Side-chain replacements in a minibinder against a BAX-like apoptosis regulator

A tryptophan on one of the target's helices marked one end of the binding site, a largely nonpolar surface rich in isoleucine and bordered by arginine and lysine. The target was the apoptosis regulator BAX-like from Clupeocephala, and the binder was a helical minibinder of 79 residues. All structures and binding effects described here were inferred by computation, and none was measured.

Target sequence: MLNDSTLQPTQEVFMKVAREIFSDGKFNWGRVVALFYFACRLVIKAIITKIPDIIRTIINWTMSYIQEHVITWIREQGGWEGIRSYFGTPTWQTIGVFLAGVLTTVVVIRKM

Starting binder sequence: PPPFEQSFPNLFNMQFADVIAAAVIEQVKKKLKGGKKKKEMKKKIKKVLKLHIKAKIAAMNGDQKTFNKAIDEMLKIAN

Predicted structure:
Amino acid sequence: MLNDSTLQPTQEVFMKVAREIFSDGKFNWGRVVALFYFACRLVIKAIITKIPDIIRTIINWTMSYIQEHVITWIREQGGWEGIRSYFGTPTWQTIGVFLAGVLTTVVVIRKM
Amino acid sequence: PPPFEQSFPNLFNMQFADVIAAAVIEQVKKKLKGGKKKKEMKKKIKKVLKLHIKAKIAAMNGDQKTFNKAIDEMLKIAN
């Protein structure tokens, strides 16, 4: 799906998609996952299209957006406890591993 | 345990390391699959896996310098 040359990994494209995901100003866990999923797709596209120089920039844009806009909402959900409640896992390390595994599996399957 | 604001972003870097390692391995397979050098492919994949582990440990510890270096080295293997 992300083979289109108009989906170049630029800051403008990233920020446009991020604003569209959160267009009504409302946050939820599905939208947070969607933002990260999009960032992973851009990273994969950069590797496939042989423009790896932008990958650290994509990571930095994603981390900056999370820290500036998303982390406050996650704190309001109770931080680690909010994550636990939504994903139903027993510990924060388990949540991190589960989330990473799910996203990695989806990305690998989609790339194949 | 570290404060939420410091440790939560580390999870995203760990995930980026997973995604990058998987994609680099696939590029190595594509580039060398049509070639005569299956040993070279396996050697490169082994190096990527070592760098992957290094990147994940660095991400877990918030060591951005080591993380960035490991990511750059993996990307060089993919060309």

In the starting model, the binder's first helix supplied most of the interface. Its Phe4, Phe8 and Leu11 gathered around target Trp80, Phe12 and Phe16 met target Phe36, and Ile20 and Ala23 lay against target Ile47. On the binder's third helix, Asp72 formed a salt bridge with target Arg56. Each variant carried one replacement in the binder and was compared with the parent, the best design up to that point.

Replacing proline 9 with leucine was predicted to enhance affinity for the target. In the first helix, Pro9 had touched only target Met63, whereas leucine also reached Gln67 and Ile71. The pose shifted, bringing binder Phe8 to target Trp29 and binder Phe12 to target Phe98, while Phe4 and Phe8 gave up some other contacts. Leucine's longer reach and greater compatibility with a helix may both have helped. This variant became the parent.

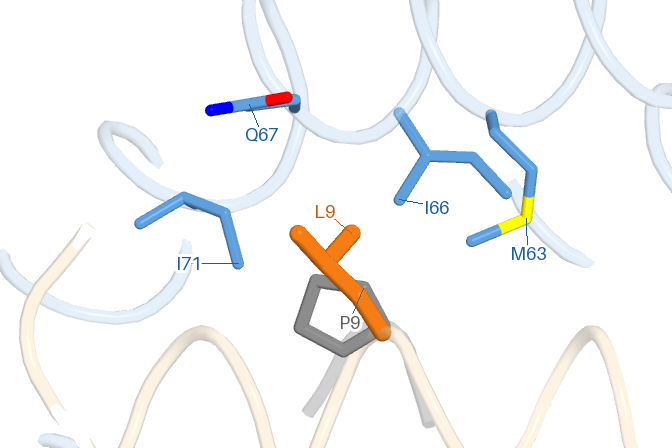
Proline 9 to leucine, with the old side chain in gray, the new one in orange, and target Met63, Ile66, Gln67 and Ile71 in blue. Each close-up shows one of several predicted models, with close polar atoms joined by dashes; the text follows the consensus of the predictions, so the two can differ.

For isoleucine 20 to leucine, the computed verdict was a severely impaired binder. Ile20, farther along the first helix, had rested on target Val43 and Ile47. The variant could not be placed reliably on the target, so no new contacts could be read. Because the two residues are isomers, the result suggested that side-chain shape mattered here. Ile20 was kept.

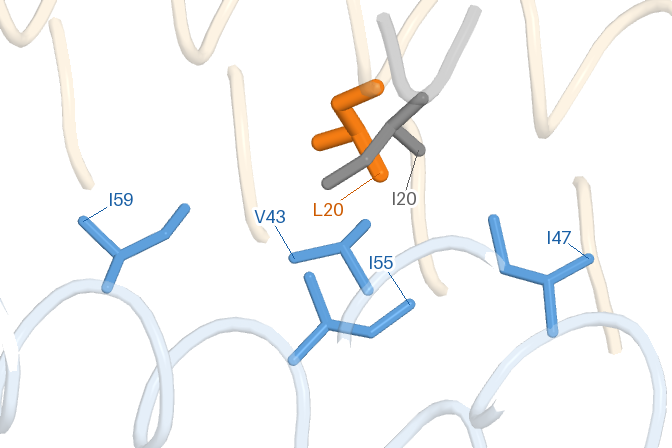
Isoleucine 20 to leucine, with target Val43, Ile47, Ile55 and Ile59.

In our computational screen, phenylalanine 8 to tryptophan was predicted to weaken binding. In the parent, Phe8 lay against target Trp29, Val70 and Trp80. Tryptophan kept Trp29 but exchanged the others for target Ile71, Ile74 and Ile83, and the binder moved, separating its Phe12 from target Phe98. The larger ring probably could not fit without displacing the helix, and the parent was retained.

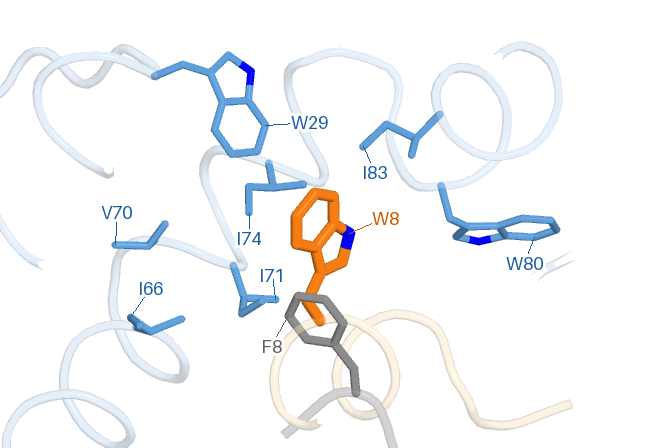
Phenylalanine 8 to tryptophan, among target residues including Trp29, Val70, Ile74 and Trp80.

Our calculations indicated that aspartate 18 to glycine was roughly neutral toward complex formation. Neither residue made a lasting contact with the target from this first-helix position, which may explain why losing the charge mattered little. The replacement was not carried forward.

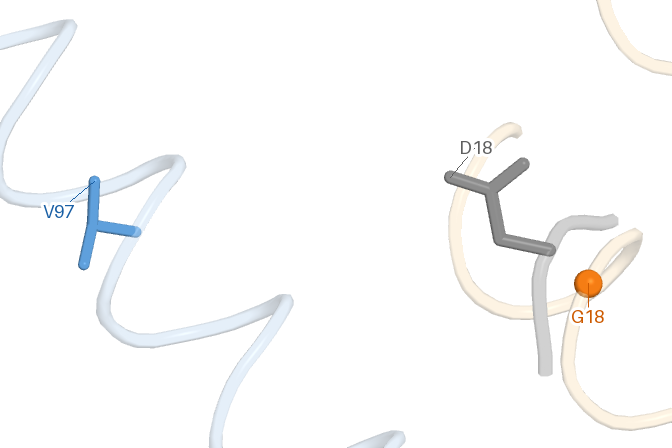
Aspartate 18 to glycine, with target Val97.

The leucine 32 to glycine variant was expected to bind on par with the parent. The position lay in a binder loop, where neither residue engaged the target consistently. A contact appeared elsewhere, between binder Phe8 and target Ile95, without evident benefit, and Leu32 stayed.

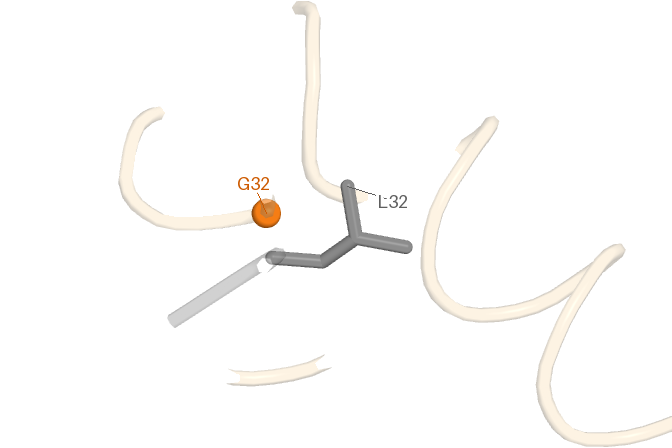
Leucine 32 to glycine, with no target residue near enough to be drawn.

Replacing phenylalanine 12 with tyrosine sharply reduced predicted affinity. From the first helix, Phe12 had occupied a nonpolar pocket formed by target Val32, Phe36, Met63, Ile66 and Phe98. The variant yielded no dependable model of the complex. One plausible reason was that the pocket offered neither room nor a hydrogen-bond partner for the added hydroxyl. The parent was unchanged.

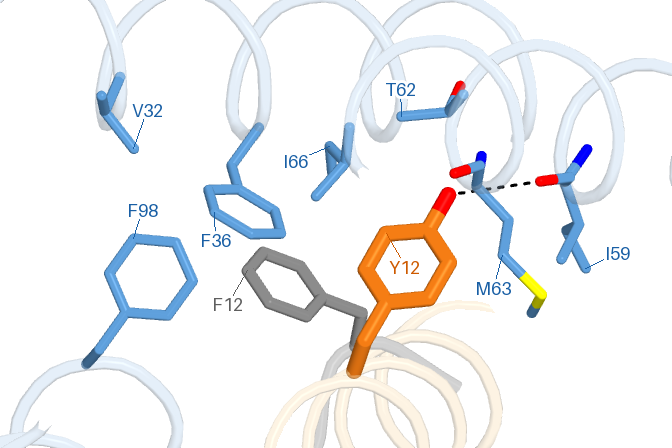
Phenylalanine 12 to tyrosine, among target residues including Val32, Phe36, Met63, Ile66 and Phe98.

For phenylalanine 12 to leucine, the computed verdict was an improved binder. Leucine held on to target Phe36, Met63 and Ile66 and let go of Val32 and Phe98. As the pose shifted, binder Phe4 gained target Gly79, binder Phe8 traded target Trp29 for Ile83, and binder Leu11 met target Trp80. A smaller nonpolar residue may thus have let the start of the helix settle around that tryptophan. Leu12 joined Leu9 in the new parent.

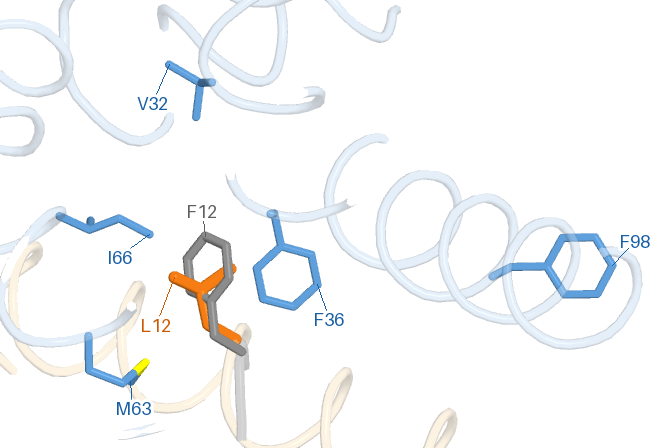
Phenylalanine 12 to leucine, with target Val32, Phe36, Met63, Ile66 and Phe98.

Alanine 78 to tryptophan was predicted to leave binding essentially unchanged. At the end of the third helix, the backbone of Ala78 had formed a hydrogen bond with target Lys50. Tryptophan instead leaned on target Ile47 and Lys50, while binder Val24 and Gln27 picked up target Ile47 and Ile48, respectively. The added packing may only have offset the lost hydrogen bond, and alanine was retained.

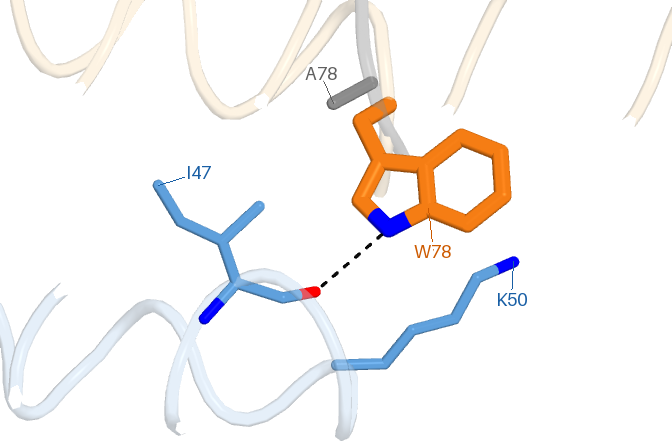
Alanine 78 to tryptophan, with target Ile47 and Lys50.

Our calculations indicated that glutamine 15 to valine neither favored nor disfavored the complex appreciably. Both side chains touched target Phe36 from the middle of the first helix, suggesting that the glutamine amide was dispensable for this contact. The parent kept Gln15.

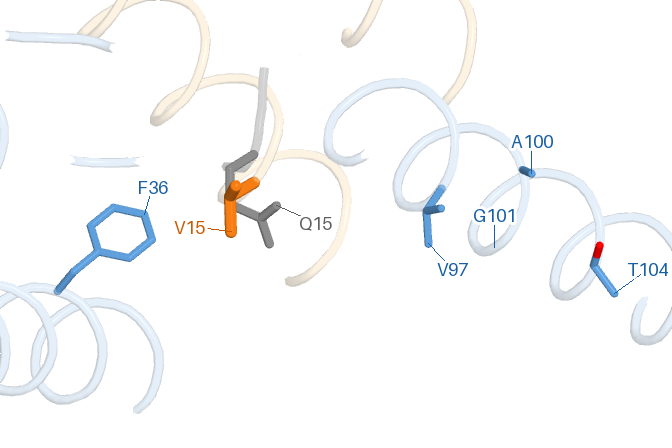
Glutamine 15 to valine, with target Phe36, Val97, Ala100, Gly101 and Thr104.

The alanine 23 to leucine variant was expected to bind far more weakly than the parent. Ala23 had sat against target Ile47, and leucine added Ile44. Earlier in the same helix, however, binder Phe16 lost target Cys40 and Val43, and binder Val19 also lost Cys40. The extra bulk seemed to act as a wedge, gaining a local contact at the expense of central ones. The replacement was discarded.

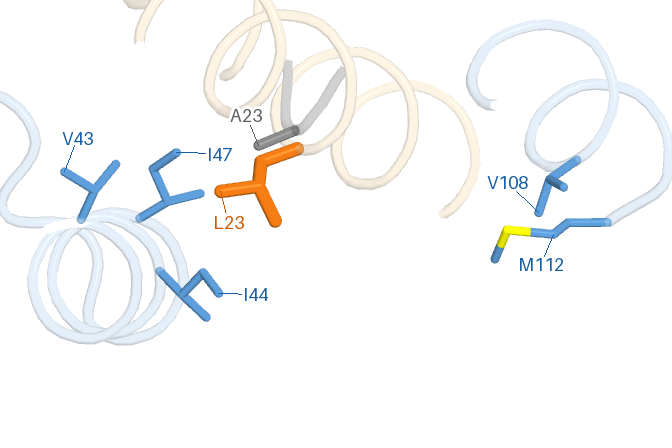
Alanine 23 to leucine, with target Val43, Ile44, Ile47, Val108 and Met112.

Replacing isoleucine 20 with tyrosine greatly reduced modelled affinity. Tyrosine left target Val43 and Ile47 for Ile55, Arg56 and Ile59. The binder shifted, and its Phe16 came away from target Ala39, Cys40 and Val43. The long ring apparently could not use the space that isoleucine filled, and Ile20 again remained.

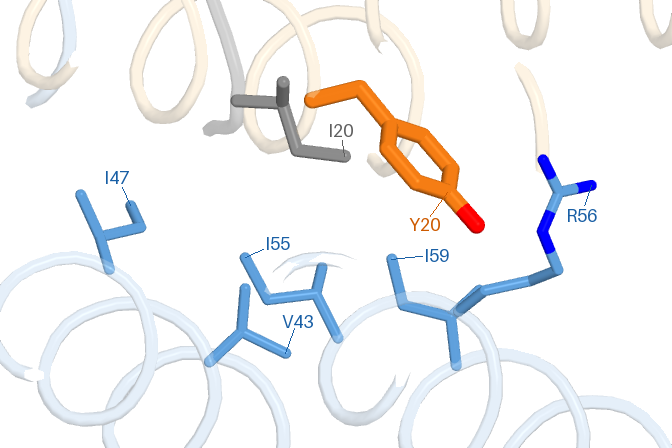
Isoleucine 20 to tyrosine, with target Val43, Ile47, Ile55, Arg56 and Ile59.

For leucine 11 to phenylalanine, the prediction was an improved binder. Leu11 had touched target Trp80 and Val97, whereas phenylalanine touched Trp80 alone. One helical turn away, binder Ser7 gained a hydrogen bond to the same tryptophan, although binder Glu5 lost its packing against target Arg75. Contact between aromatic rings, together with the new hydrogen bond, could account for the gain. Phe11 was carried forward with Leu9 and Leu12.

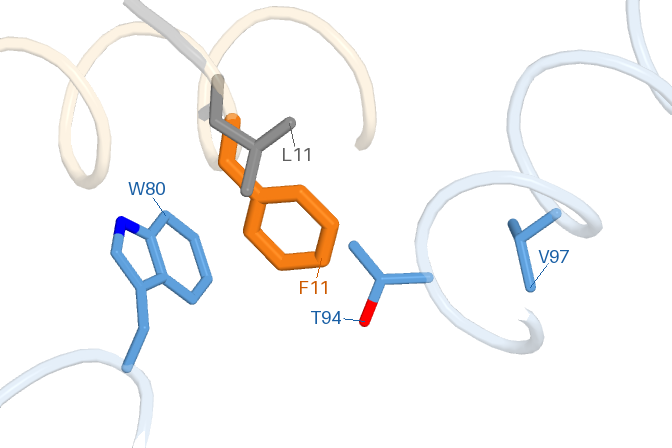
Leucine 11 to phenylalanine, with target Trp80, Thr94 and Val97.

In the screen, alanine 78 to leucine was predicted to leave binding about the same. The backbone hydrogen bond to target Lys50 gave way to a glancing contact with target Ile47. As with tryptophan, a larger nonpolar side chain seemed to offer little at this end of the binder, and it was not adopted.

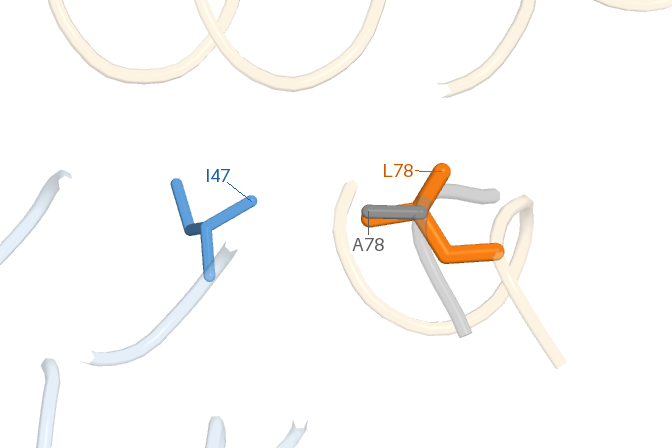
Alanine 78 to leucine, with target Ile47.

Our calculations indicated that phenylalanine 4 to methionine disfavored complex formation. Near the start of the first helix, Phe4 had spanned target Ile74, Arg75, Gly79, Trp80 and Ile83, of which methionine retained only Trp80. Binder Ser7 also lost its hydrogen bond to that residue, and binder Phe8 lost target Ile71. A flexible chain was probably a poor substitute for a broad, rigid ring on this patch. Phe4 was kept.

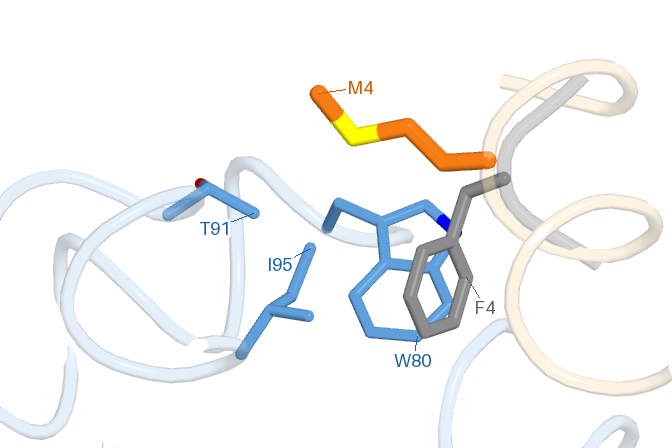
Phenylalanine 4 to methionine, with the old binder laid onto the new pose and target Trp80, Thr91 and Ile95 drawn.

The isoleucine 20 to phenylalanine variant was expected to show much weaker binding than the parent. The ring kept target Ile47 but exchanged Val43 for Ile55. In the binder's third helix, Leu75 lost target Ile47, and Ala78 lost its hydrogen bond to target Lys50. Taken with leucine and tyrosine, this result pointed to a preference for the compact, beta-branched shape of isoleucine, which stayed in place.

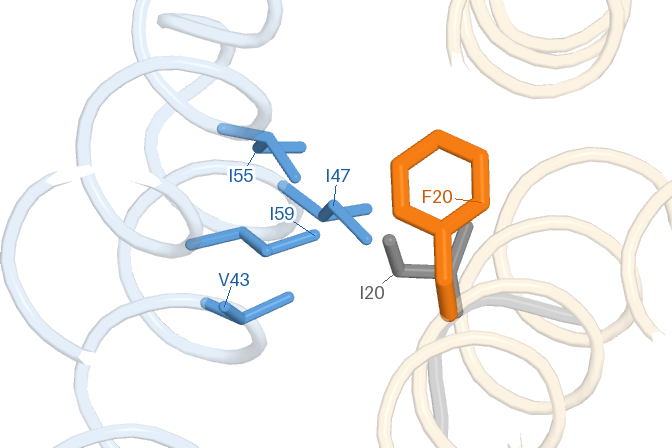
Isoleucine 20 to phenylalanine, with target Val43, Ile47, Ile55 and Ile59.

Replacing phenylalanine 16 with valine caused a large drop in predicted affinity. At the center of the first helix, Phe16 had filled a pocket lined by target Phe36, Ala39, Cys40, Val43, Ile59 and Thr62. Valine reached only Phe36 and Ile59, and binder Leu9 lost target Gln67. The short side chain presumably left much of the pocket empty, and the parent was retained.

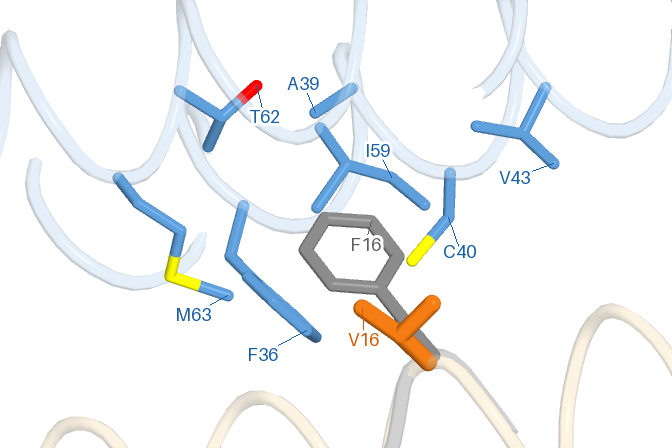
Phenylalanine 16 to valine, with target Phe36, Ala39, Cys40, Val43, Ile59, Thr62 and Met63.

For leucine 75 to valine, the computed verdict was a roughly equivalent binder. From the third helix, valine preserved leucine's contacts with target Pro52 and Ile55 but fell short of Ile47. Binder Val24 now touched that isoleucine, perhaps in compensation. Leu75 remained in the parent.

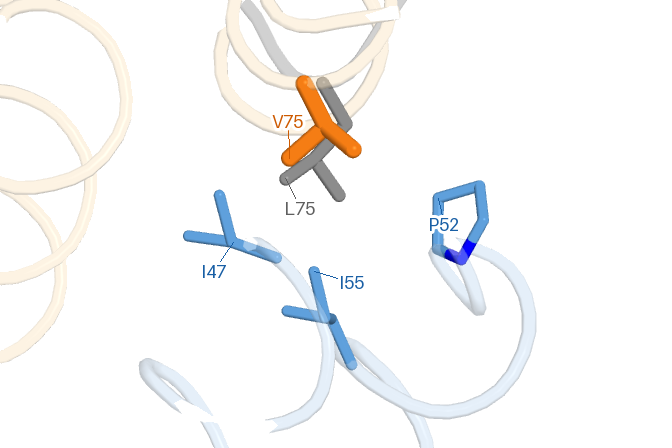
Leucine 75 to valine, with target Ile47, Pro52 and Ile55.

Phenylalanine 11 to histidine was predicted to make little difference to binding. Histidine lay against target Trp80 as phenylalanine had. Elsewhere, binder Glu5 and Phe8 gained packing against target Arg75 and Ile66, respectively, and binder Phe4 lost target Ile83. Since leucine had ranked below phenylalanine, a flat ring may have mattered more here than hydrophobicity. Phe11 was kept.

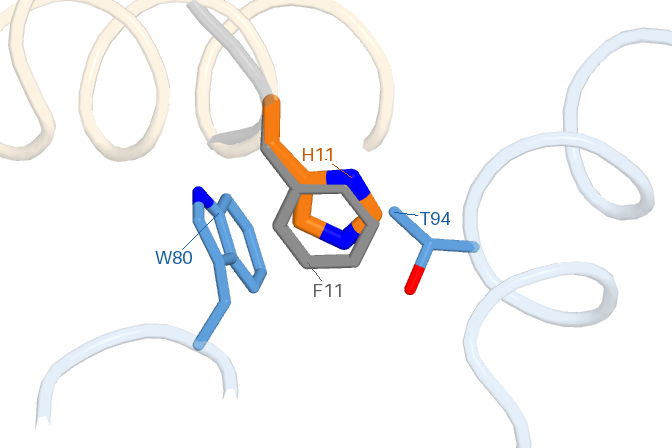
Phenylalanine 11 to histidine, with target Trp80 and Thr94.

The best design of the series combined proline 9 to leucine, leucine 11 to phenylalanine and phenylalanine 12 to leucine. It ranked far above the starting binder in the predictions, and its interface was modelled with confidence.

Final binder sequence: PPPFEQSFLNFLNMQFADVIAAAVIEQVKKKLKGGKKKKEMKKKIKKVLKLHIKAKIAAMNGDQKTFNKAIDEMLKIAN

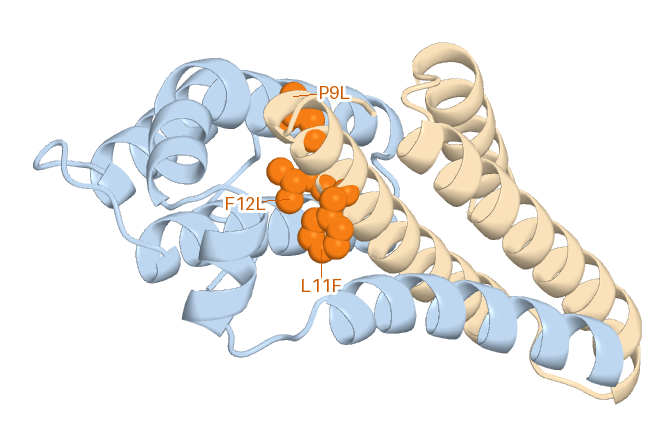
The whole final complex, with the target in pale blue, the binder in pale orange and the side chains that differ from the start as orange spheres.

Overall, the predictions favored a binder whose first helix presented a nonpolar face closely matched to the target in size and shape. Around target Trp80, they preferred phenylalanine at binder positions 4 and 8 and an aromatic ring at 11, accompanied in the final model by a hydrogen bond from binder Ser7. They favored leucine at 9 and 12 beside target Met63, phenylalanine at 16 in the pocket between target Phe36 and Ile59, and isoleucine at 20 and a small alanine at 23 against target Ile47. The binder's second helix also met the target between Phe98 and Met112, and binder Asp72 paired with target Arg56, but these binder positions were not varied.

Binder positions 15, 18, 32, 75 and 78 tolerated the replacements tried without a clear gain. The predictions argued most strongly against shrinking Phe16, reshaping Ile20, enlarging Ala23 or placing tyrosine at 12, and also against tryptophan at 8 and methionine at 4.